Edits to a minibinder against bacterial Recombinase A

The target is bacterial Recombinase A: MAAPAVPQRRPVRDTARTWSLSSLAGRLTEVSDSGAAPSLTAAAALILQAQQRGEPAAWIGFGNSIFFPPDFAEWGIDLDALPVIRVPDAPAASRAADQLLRSGAFGLVVLDLKSQAQMHLAVQSRLAALARKHHAALLCLTRKRRGTPSLGPLVALHGEGRISRTAFSRFDWEIRMVKDKRGAPGWSHTESCRGTDGLC

The starting minibinder is: MVKLAVFVTEEGEVYGLKYRKKATELAMELAENEDFSVSLGNVTIDPGVEFEIHEFETEEELEEFAEENGIDYSDSDDDDD

Every structure and every effect on binding described here is a computer prediction, not a measurement.

The first variant has histidine in place of binder Phe36, a loop residue that rests against the target's Ile85, Val87, Ala92 and Ala96. It is predicted to be strongly affinity-lowering, and the starting design remains the parent sequence, the best so far. The variant cannot be placed reliably on the target. Histidine is a ring like phenylalanine, but its polar nitrogens probably find no partners among these hydrocarbon side chains.

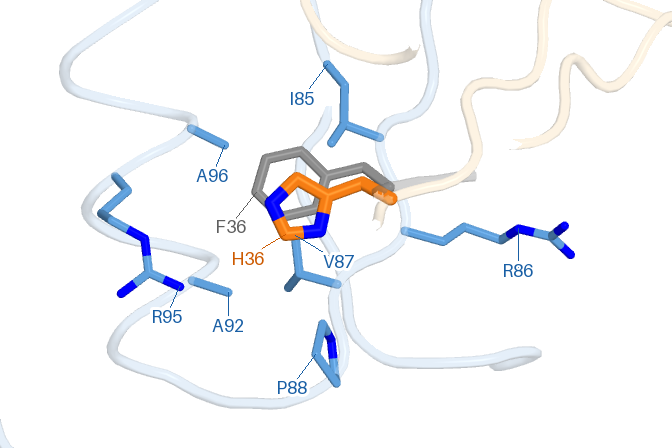
Histidine in place of binder Phe36 near target Ile85, Val87, Ala92 and Ala96, with the old side chain gray, the new one orange and target residues blue. Here and below, any dashes link polar atoms that lie close in one sampled model; the text goes by what most predictions agree on, which may be fewer bonds.

The next variant combines valine in place of Ala27, phenylalanine in place of Glu34 and tyrosine in place of Phe36. Helical Ala27 touches target Pro83, loop residue Glu34 makes a salt bridge to target Arg95 and a hydrogen bond to Gln99, and Phe36 covers the nonpolar patch. Relative to the parent sequence, the combination is predicted to disfavor complex formation, and it is set aside. No dependable pose emerges. Crowding, lost polar bonds or a hydroxyl on the patch could each contribute, and their effects cannot be separated.

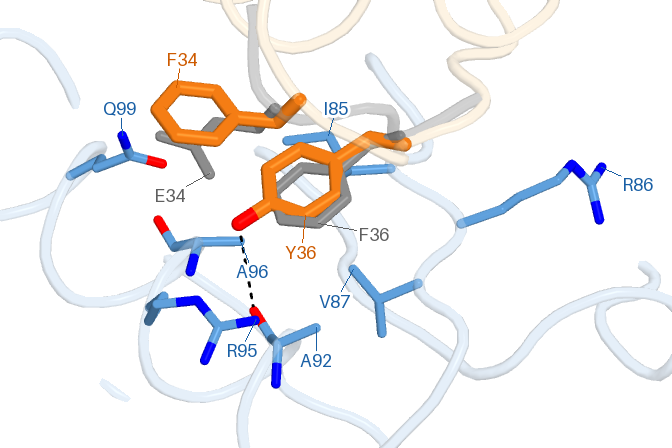
Tyrosine in place of binder Phe36 and phenylalanine in place of Glu34, near target Val87, Arg95 and Gln99.

Another variant has isoleucine in place of Leu26, serine in place of Glu34 and glutamate in place of Gly41. Helical Leu26 contacts target Ser103, Glu34 bonds to Arg95 and Gln99, and Gly41, in a loop, makes a backbone hydrogen bond with target Leu79. The modelled result is no gain, no loss, so the parent sequence stays. The pose shifts, bringing Ile26 against target Pro56, Ala105 and Phe106, while Ser34 only grazes Gln99. Glu41 keeps the backbone bond but sits near the like charge of target Asp80. Binder Lys21 gains a salt bridge to target Asp78, so gains and losses may cancel.

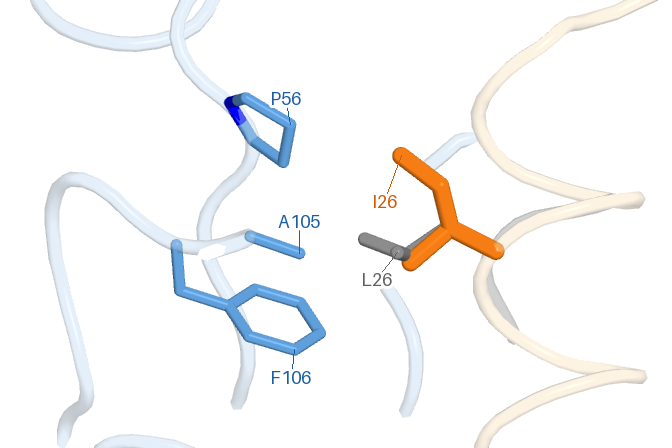
Isoleucine in place of binder Leu26 near target Pro56, Ala105 and Phe106, with the old binder overlaid on the new pose.

Tyrosine in place of Ala27 enlarges the helix residue facing target Pro83. The prediction marks this variant as affinity-lowering, and it is not kept. Tyr27 touches both Pro83 and target Phe106, but binder Ala23 loses target Pro56, and binder Leu30 loses target Leu100. The large ring probably props the helix away from the surface, costing its neighbors more than it adds.

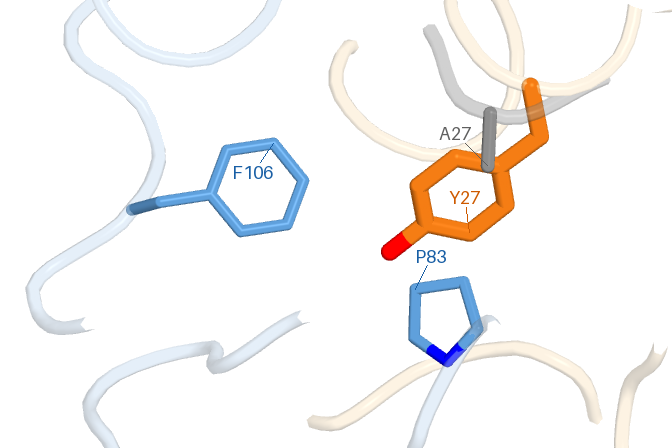
Tyrosine in place of binder Ala27, beside target Pro83 and Phe106.

The following variant carries phenylalanine in place of Leu30, leucine in place of Glu34 and arginine in place of Ser39. Leu30 reaches from the helix to target Ile85, Gln99 and Leu100, and Glu34 pairs with Arg95. Ser39, on a strand, hydrogen-bonds to the target's Val84 backbone and to Arg86. Together the edits seem to disfavor the modelled complex strongly, and the parent sequence stands. The pose becomes uncertain. A bulkier residue 30, a lost salt bridge and a positive charge near target Arg86 are all plausible causes.

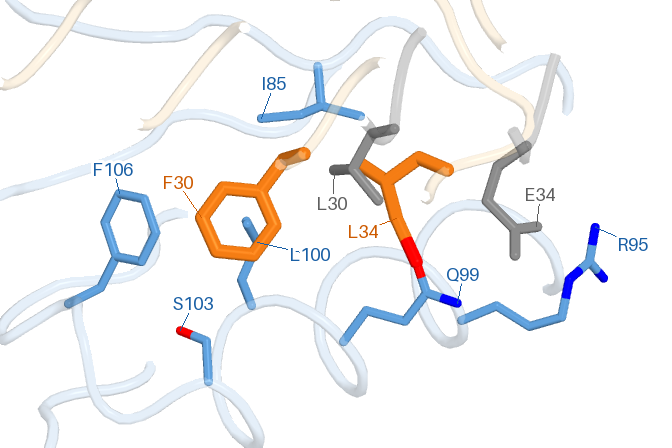
Phenylalanine in place of binder Leu30 and leucine in place of Glu34, near target Ile85, Arg95, Gln99 and Leu100.

Tyrosine in place of Ser37 alters a strand residue whose backbone hydrogen-bonds to that of target Arg86. This variant is dropped, as it is predicted to bind worse. It has no trustworthy pose to inspect. Tyrosine can make the same backbone bond in principle, so its side chain may be a poor fit beside the paired strands.

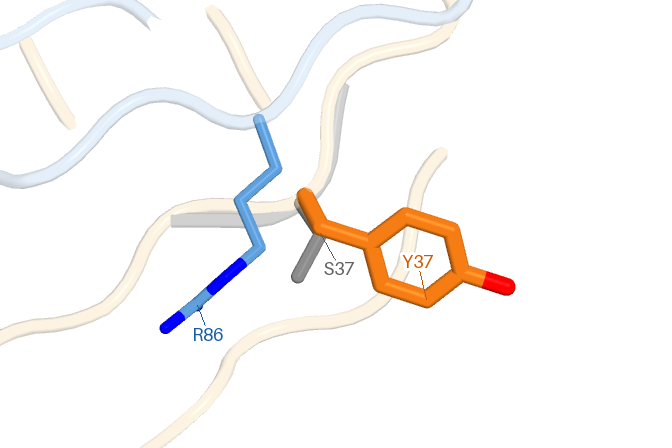
Tyrosine in place of binder Ser37, next to target Arg86.

Further along that strand, glutamate in place of Leu40 changes a side chain lying against target Pro83. The variant is predicted to be strongly affinity-lowering and is discarded. Its position on the target is unresolved. A carboxylate is costly to strip of water against a proline ring, and nearby target Asp80 may repel it.

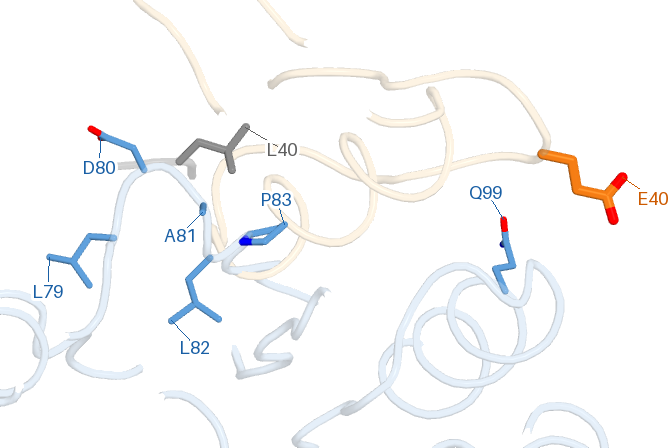
Glutamate in place of binder Leu40 near target Asp80 and Pro83, with the variant overlaid on the earlier pose.

Phenylalanine in place of Leu40 offers target Pro83 a different partner. Relative to the parent sequence, this edit seems to favor the predicted complex, and the variant becomes the new parent. Phe40 keeps the Pro83 contact and also reaches target Asp80. Aromatic faces stack well on proline rings, and the broader nonpolar surface probably covers this spot better than leucine, without glutamate's charge.

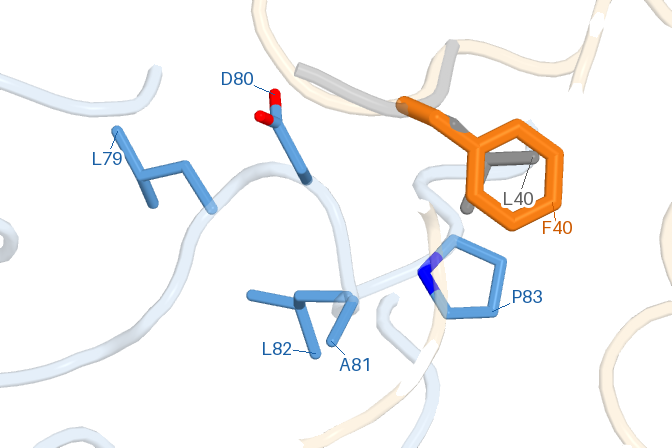
Phenylalanine in place of binder Leu40, near target Asp80 and Pro83.

Serine in place of Ala23 adds a hydroxyl to a helix residue that now touches target Pro56, Ala105 and Phe106. Predicted binding neither gains nor loses, and the edit is not taken up. Ser23 stays against Pro56 and Phe106 but loses Ala105. Serine is probably close enough to alanine in size to fit the same space.

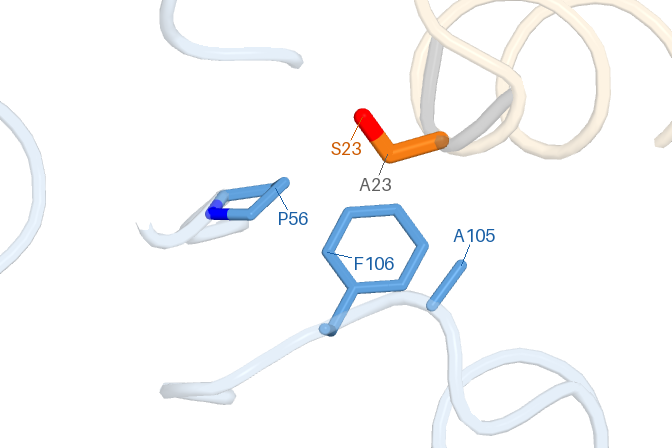
Serine in place of binder Ala23, near target Pro56, Ala105 and Phe106.

Methionine in place of Asp81 changes the binder's C-terminal residue, which has no lasting contact with the target. The variant is computed to be affinity-preserving, and the parent sequence is unchanged. Met81 finds no stable partner either. A hydrophobic side chain presumably offers little unless it is held against a surface.

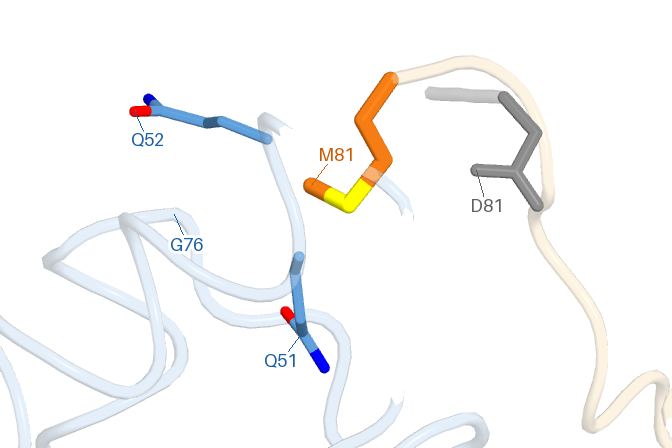
Methionine in place of binder Asp81, shown with target Gln51, Gln52 and Gly76 and the old binder overlaid on the new pose.

In the same acidic tail, asparagine in place of binder Asp78 removes a charge from a residue touching target Gln51. The edit seems to leave modelled complex formation unaffected and is not retained. Asn78 only brushes the target's Asp78 and Ala81, which suggests that neither the charge nor the Gln51 contact matters much.

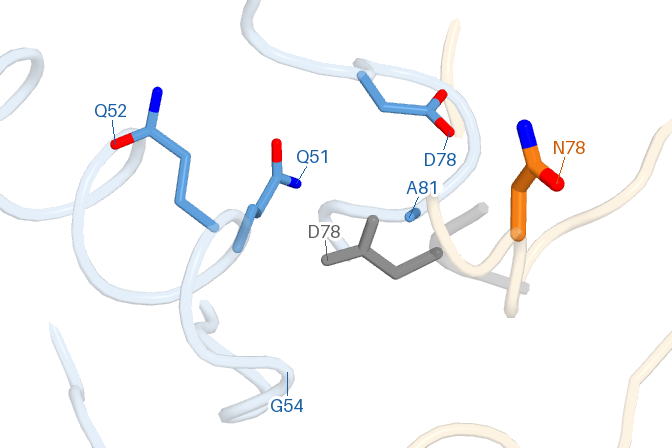
Asparagine in place of binder Asp78, near the target's Gln51, Asp78 and Ala81.

Methionine in place of Phe36 returns to the patch formed by target Ile85, Val87, Ala92 and Ala96. This variant is a keeper, predicted to bind better, and becomes the parent sequence with Phe40 and Met36. Met36 contacts Val87 and Ala96, and binder Asp35 now meets target Pro88, although binder Glu34 loses its hydrogen bond to Gln99. The extent of contact does not explain the gain. A flexible side chain that, unlike histidine, is nonpolar may let the loop settle more comfortably.

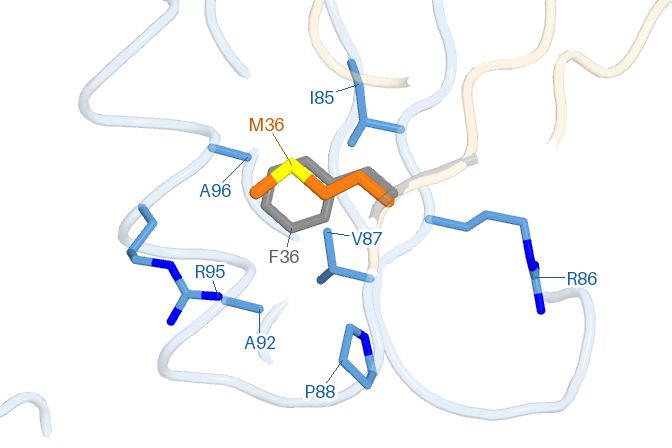
Methionine in place of binder Phe36, near target Val87, Pro88 and Ala96.

Glutamine in place of Met36 puts an amide of similar length where methionine meets target Val87 and Ala96. The variant is predicted to be affinity-lowering, so methionine stays. Gln36 touches only Val87, and binder Asp35 loses a salt bridge that it makes to target Arg95 in the parent sequence. Together with histidine, this suggests that the patch needs nonpolar character, and that flexibility alone is not enough.

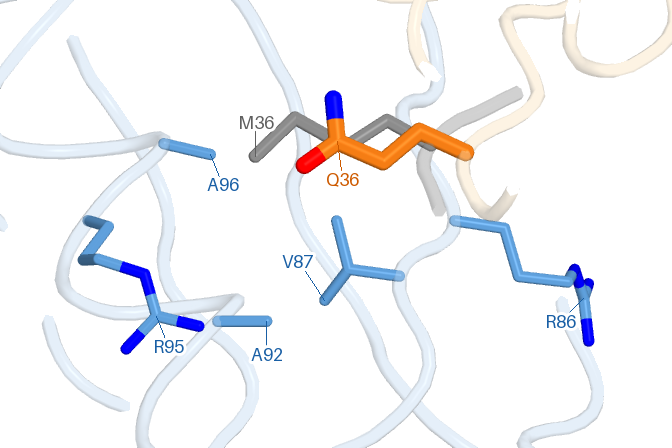
Glutamine in place of binder Met36, near target Val87, Arg95 and Ala96.

The next variant has glutamate in place of Asp35, alanine in place of Ser76 and threonine in place of Asp78. Loop residue Asp35 contacts target Pro88 and pairs with Arg95. In the tail, Ser76 skims target Asp80 and Ala81, and binder Asp78 skims the target's own Asp78. Predicted complex formation seems unaffected, and the parent sequence is retained. Glu35 keeps Pro88 but not the salt bridge, Ala76 remains marginal, and Thr78 touches target Gln51. The salt bridge may be dispensable, or another edit may offset its loss.

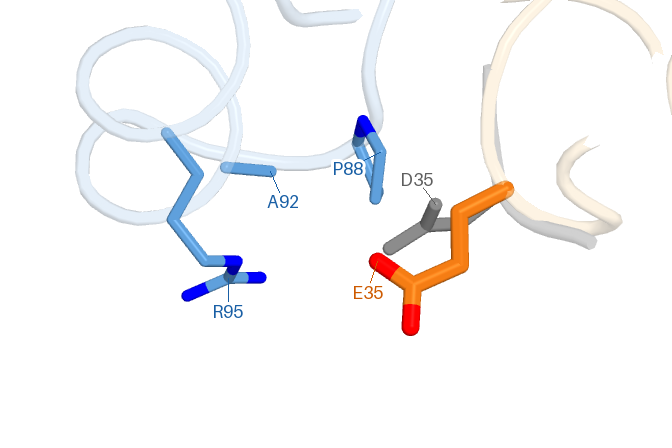
Glutamate in place of binder Asp35, near target Pro88 and Arg95.

Asparagine in place of Ser37 revisits the backbone pairing with target Arg86. The variant is predicted to bind far worse and is dropped. The backbone bond survives, but binder Asp35 loses both target Pro88 and Arg95. Since tyrosine also fares poorly here, side chains larger than serine may disturb the adjoining loop, though the contacts do not fully explain so large a loss.

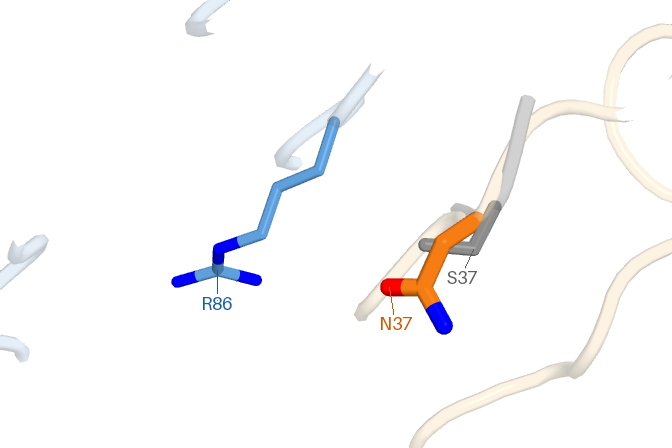
Asparagine in place of binder Ser37, next to target Arg86.

Phenylalanine in place of Asp35 swaps a charge for a ring beside target Pro88 and Arg95. The prediction labels it affinity-lowering, and aspartate stays. Phe35 makes no persistent target contact, and binder Glu34 regains target Gln99 without making up the difference. Aspartate and glutamate both stay against Pro88, so this loop position probably suits an acidic side chain better than a large hydrophobic one.

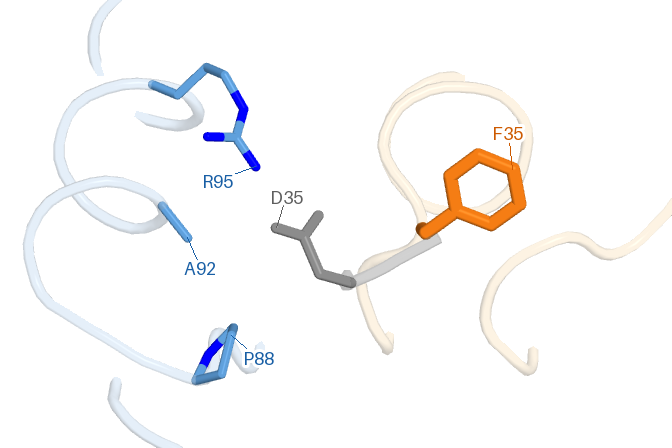
Phenylalanine in place of binder Asp35, near target Pro88 and Arg95.

Lysine in place of Gly41 adds a positive side chain where the binder's backbone bonds to target Leu79. Relative to the parent sequence, it is predicted to disfavor complex formation strongly and is left behind. Lys41 touches Leu79 and target Asp80, but forms no salt bridge and loses the backbone bond. Binder Phe40 also loses Asp80, and Asp35 loses Pro88 and Arg95. Glutamate kept that backbone bond in an earlier, neutral combination, so the likely problem is a disturbed backbone pairing rather than having any side chain here.

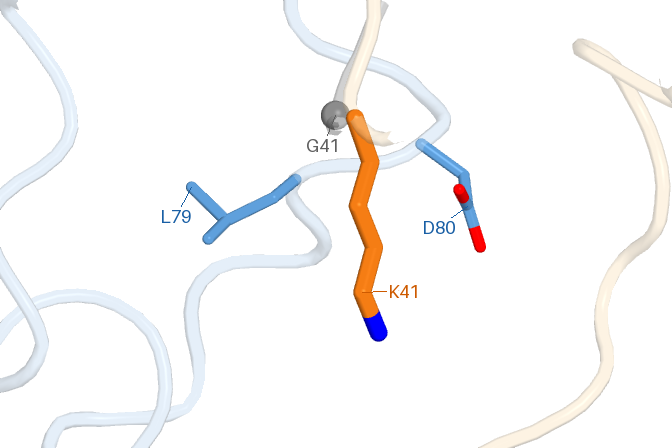
Lysine in place of binder Gly41, beside target Leu79 and Asp80.

Another variant joins serine in place of Ala23, glutamate in place of Leu26 and asparagine in place of Asp75. Ala23 lies against target Pro56, Ala105 and Phe106, Leu26 touches Ser103, and Asp75, on a strand before the tail, grazes target Asp80. It is a keeper, with better predicted binding, and all three edits enter the parent sequence. The new residues keep the same partners. Binder Leu30 gains target Ala96 and binder Ser76 gains a backbone hydrogen bond to target Ala81, while Phe40 loses Asp80. Asn75 may ease repulsion from Asp80, and Glu26 may suit a polar rim. Ser23 was neutral alone in an earlier parent, but no single edit can be credited.

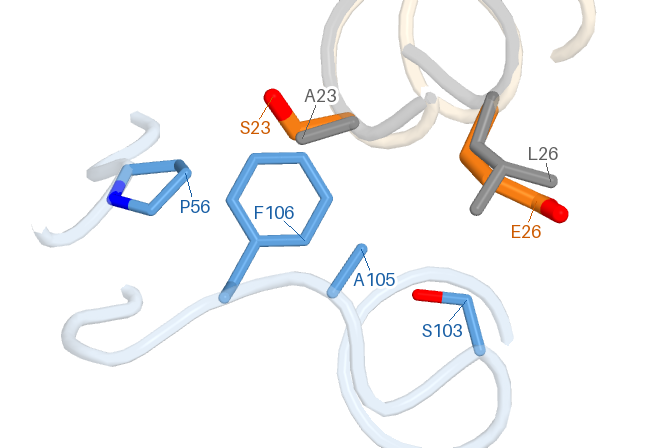
Serine in place of binder Ala23 and glutamate in place of Leu26, near target Pro56, Ser103, Ala105 and Phe106.

That variant is the best design overall, carrying Ser23, Glu26, Met36, Phe40 and Asn75. It is predicted to bind far better than the starting design, with a confidently modelled interface.

Its sequence is: MVKLAVFVTEEGEVYGLKYRKKSTEEAMELAENEDMSVSFGNVTIDPGVEFEIHEFETEEELEEFAEENGIDYSNSDDDDD

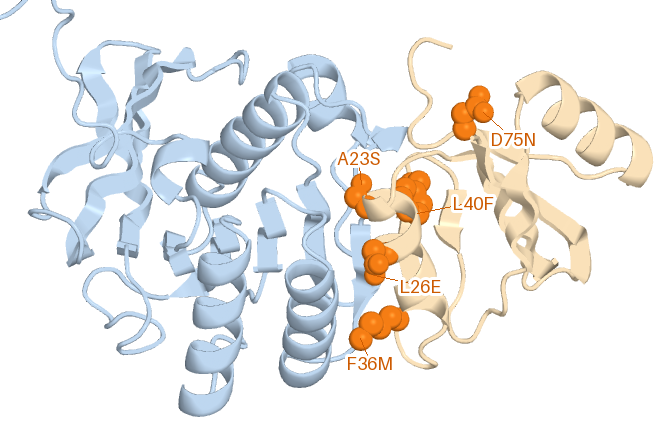
The final complex, with the target pale blue, the binder pale orange and side chains that differ from the start as orange spheres.

Against this target, the predictions favor a binder strand that pairs along the target's backbone, with binder Ser37, Ser39 and Gly41 bonding to Arg86, Val84 and Leu79, and binder Val38 resting on Ile85. They favor keeping serine at 37 and avoiding lysine at 41. Nonpolar side chains flank this pairing. Methionine does best at binder position 36, over target Ile85, Val87, Ala92 and Ala96, and phenylalanine does best at 40, over Pro83. Polar or charged replacements at these positions lower predicted affinity. An acidic residue at binder position 35, near target Pro88 and Arg95, is preferred to an aromatic one.

On the binder's helix, the predictions favor alanine over a bulky ring at 27, facing target Pro83, and accept either alanine or serine at 23, facing Pro56 and Phe106. Leu30 is retained against target Ile85, Ala96, Gln99 and Leu100, although it is never tested alone, and position 26 can be polar beside target Ser103. Edits at binder positions 78 and 81 in the tail make little predicted difference.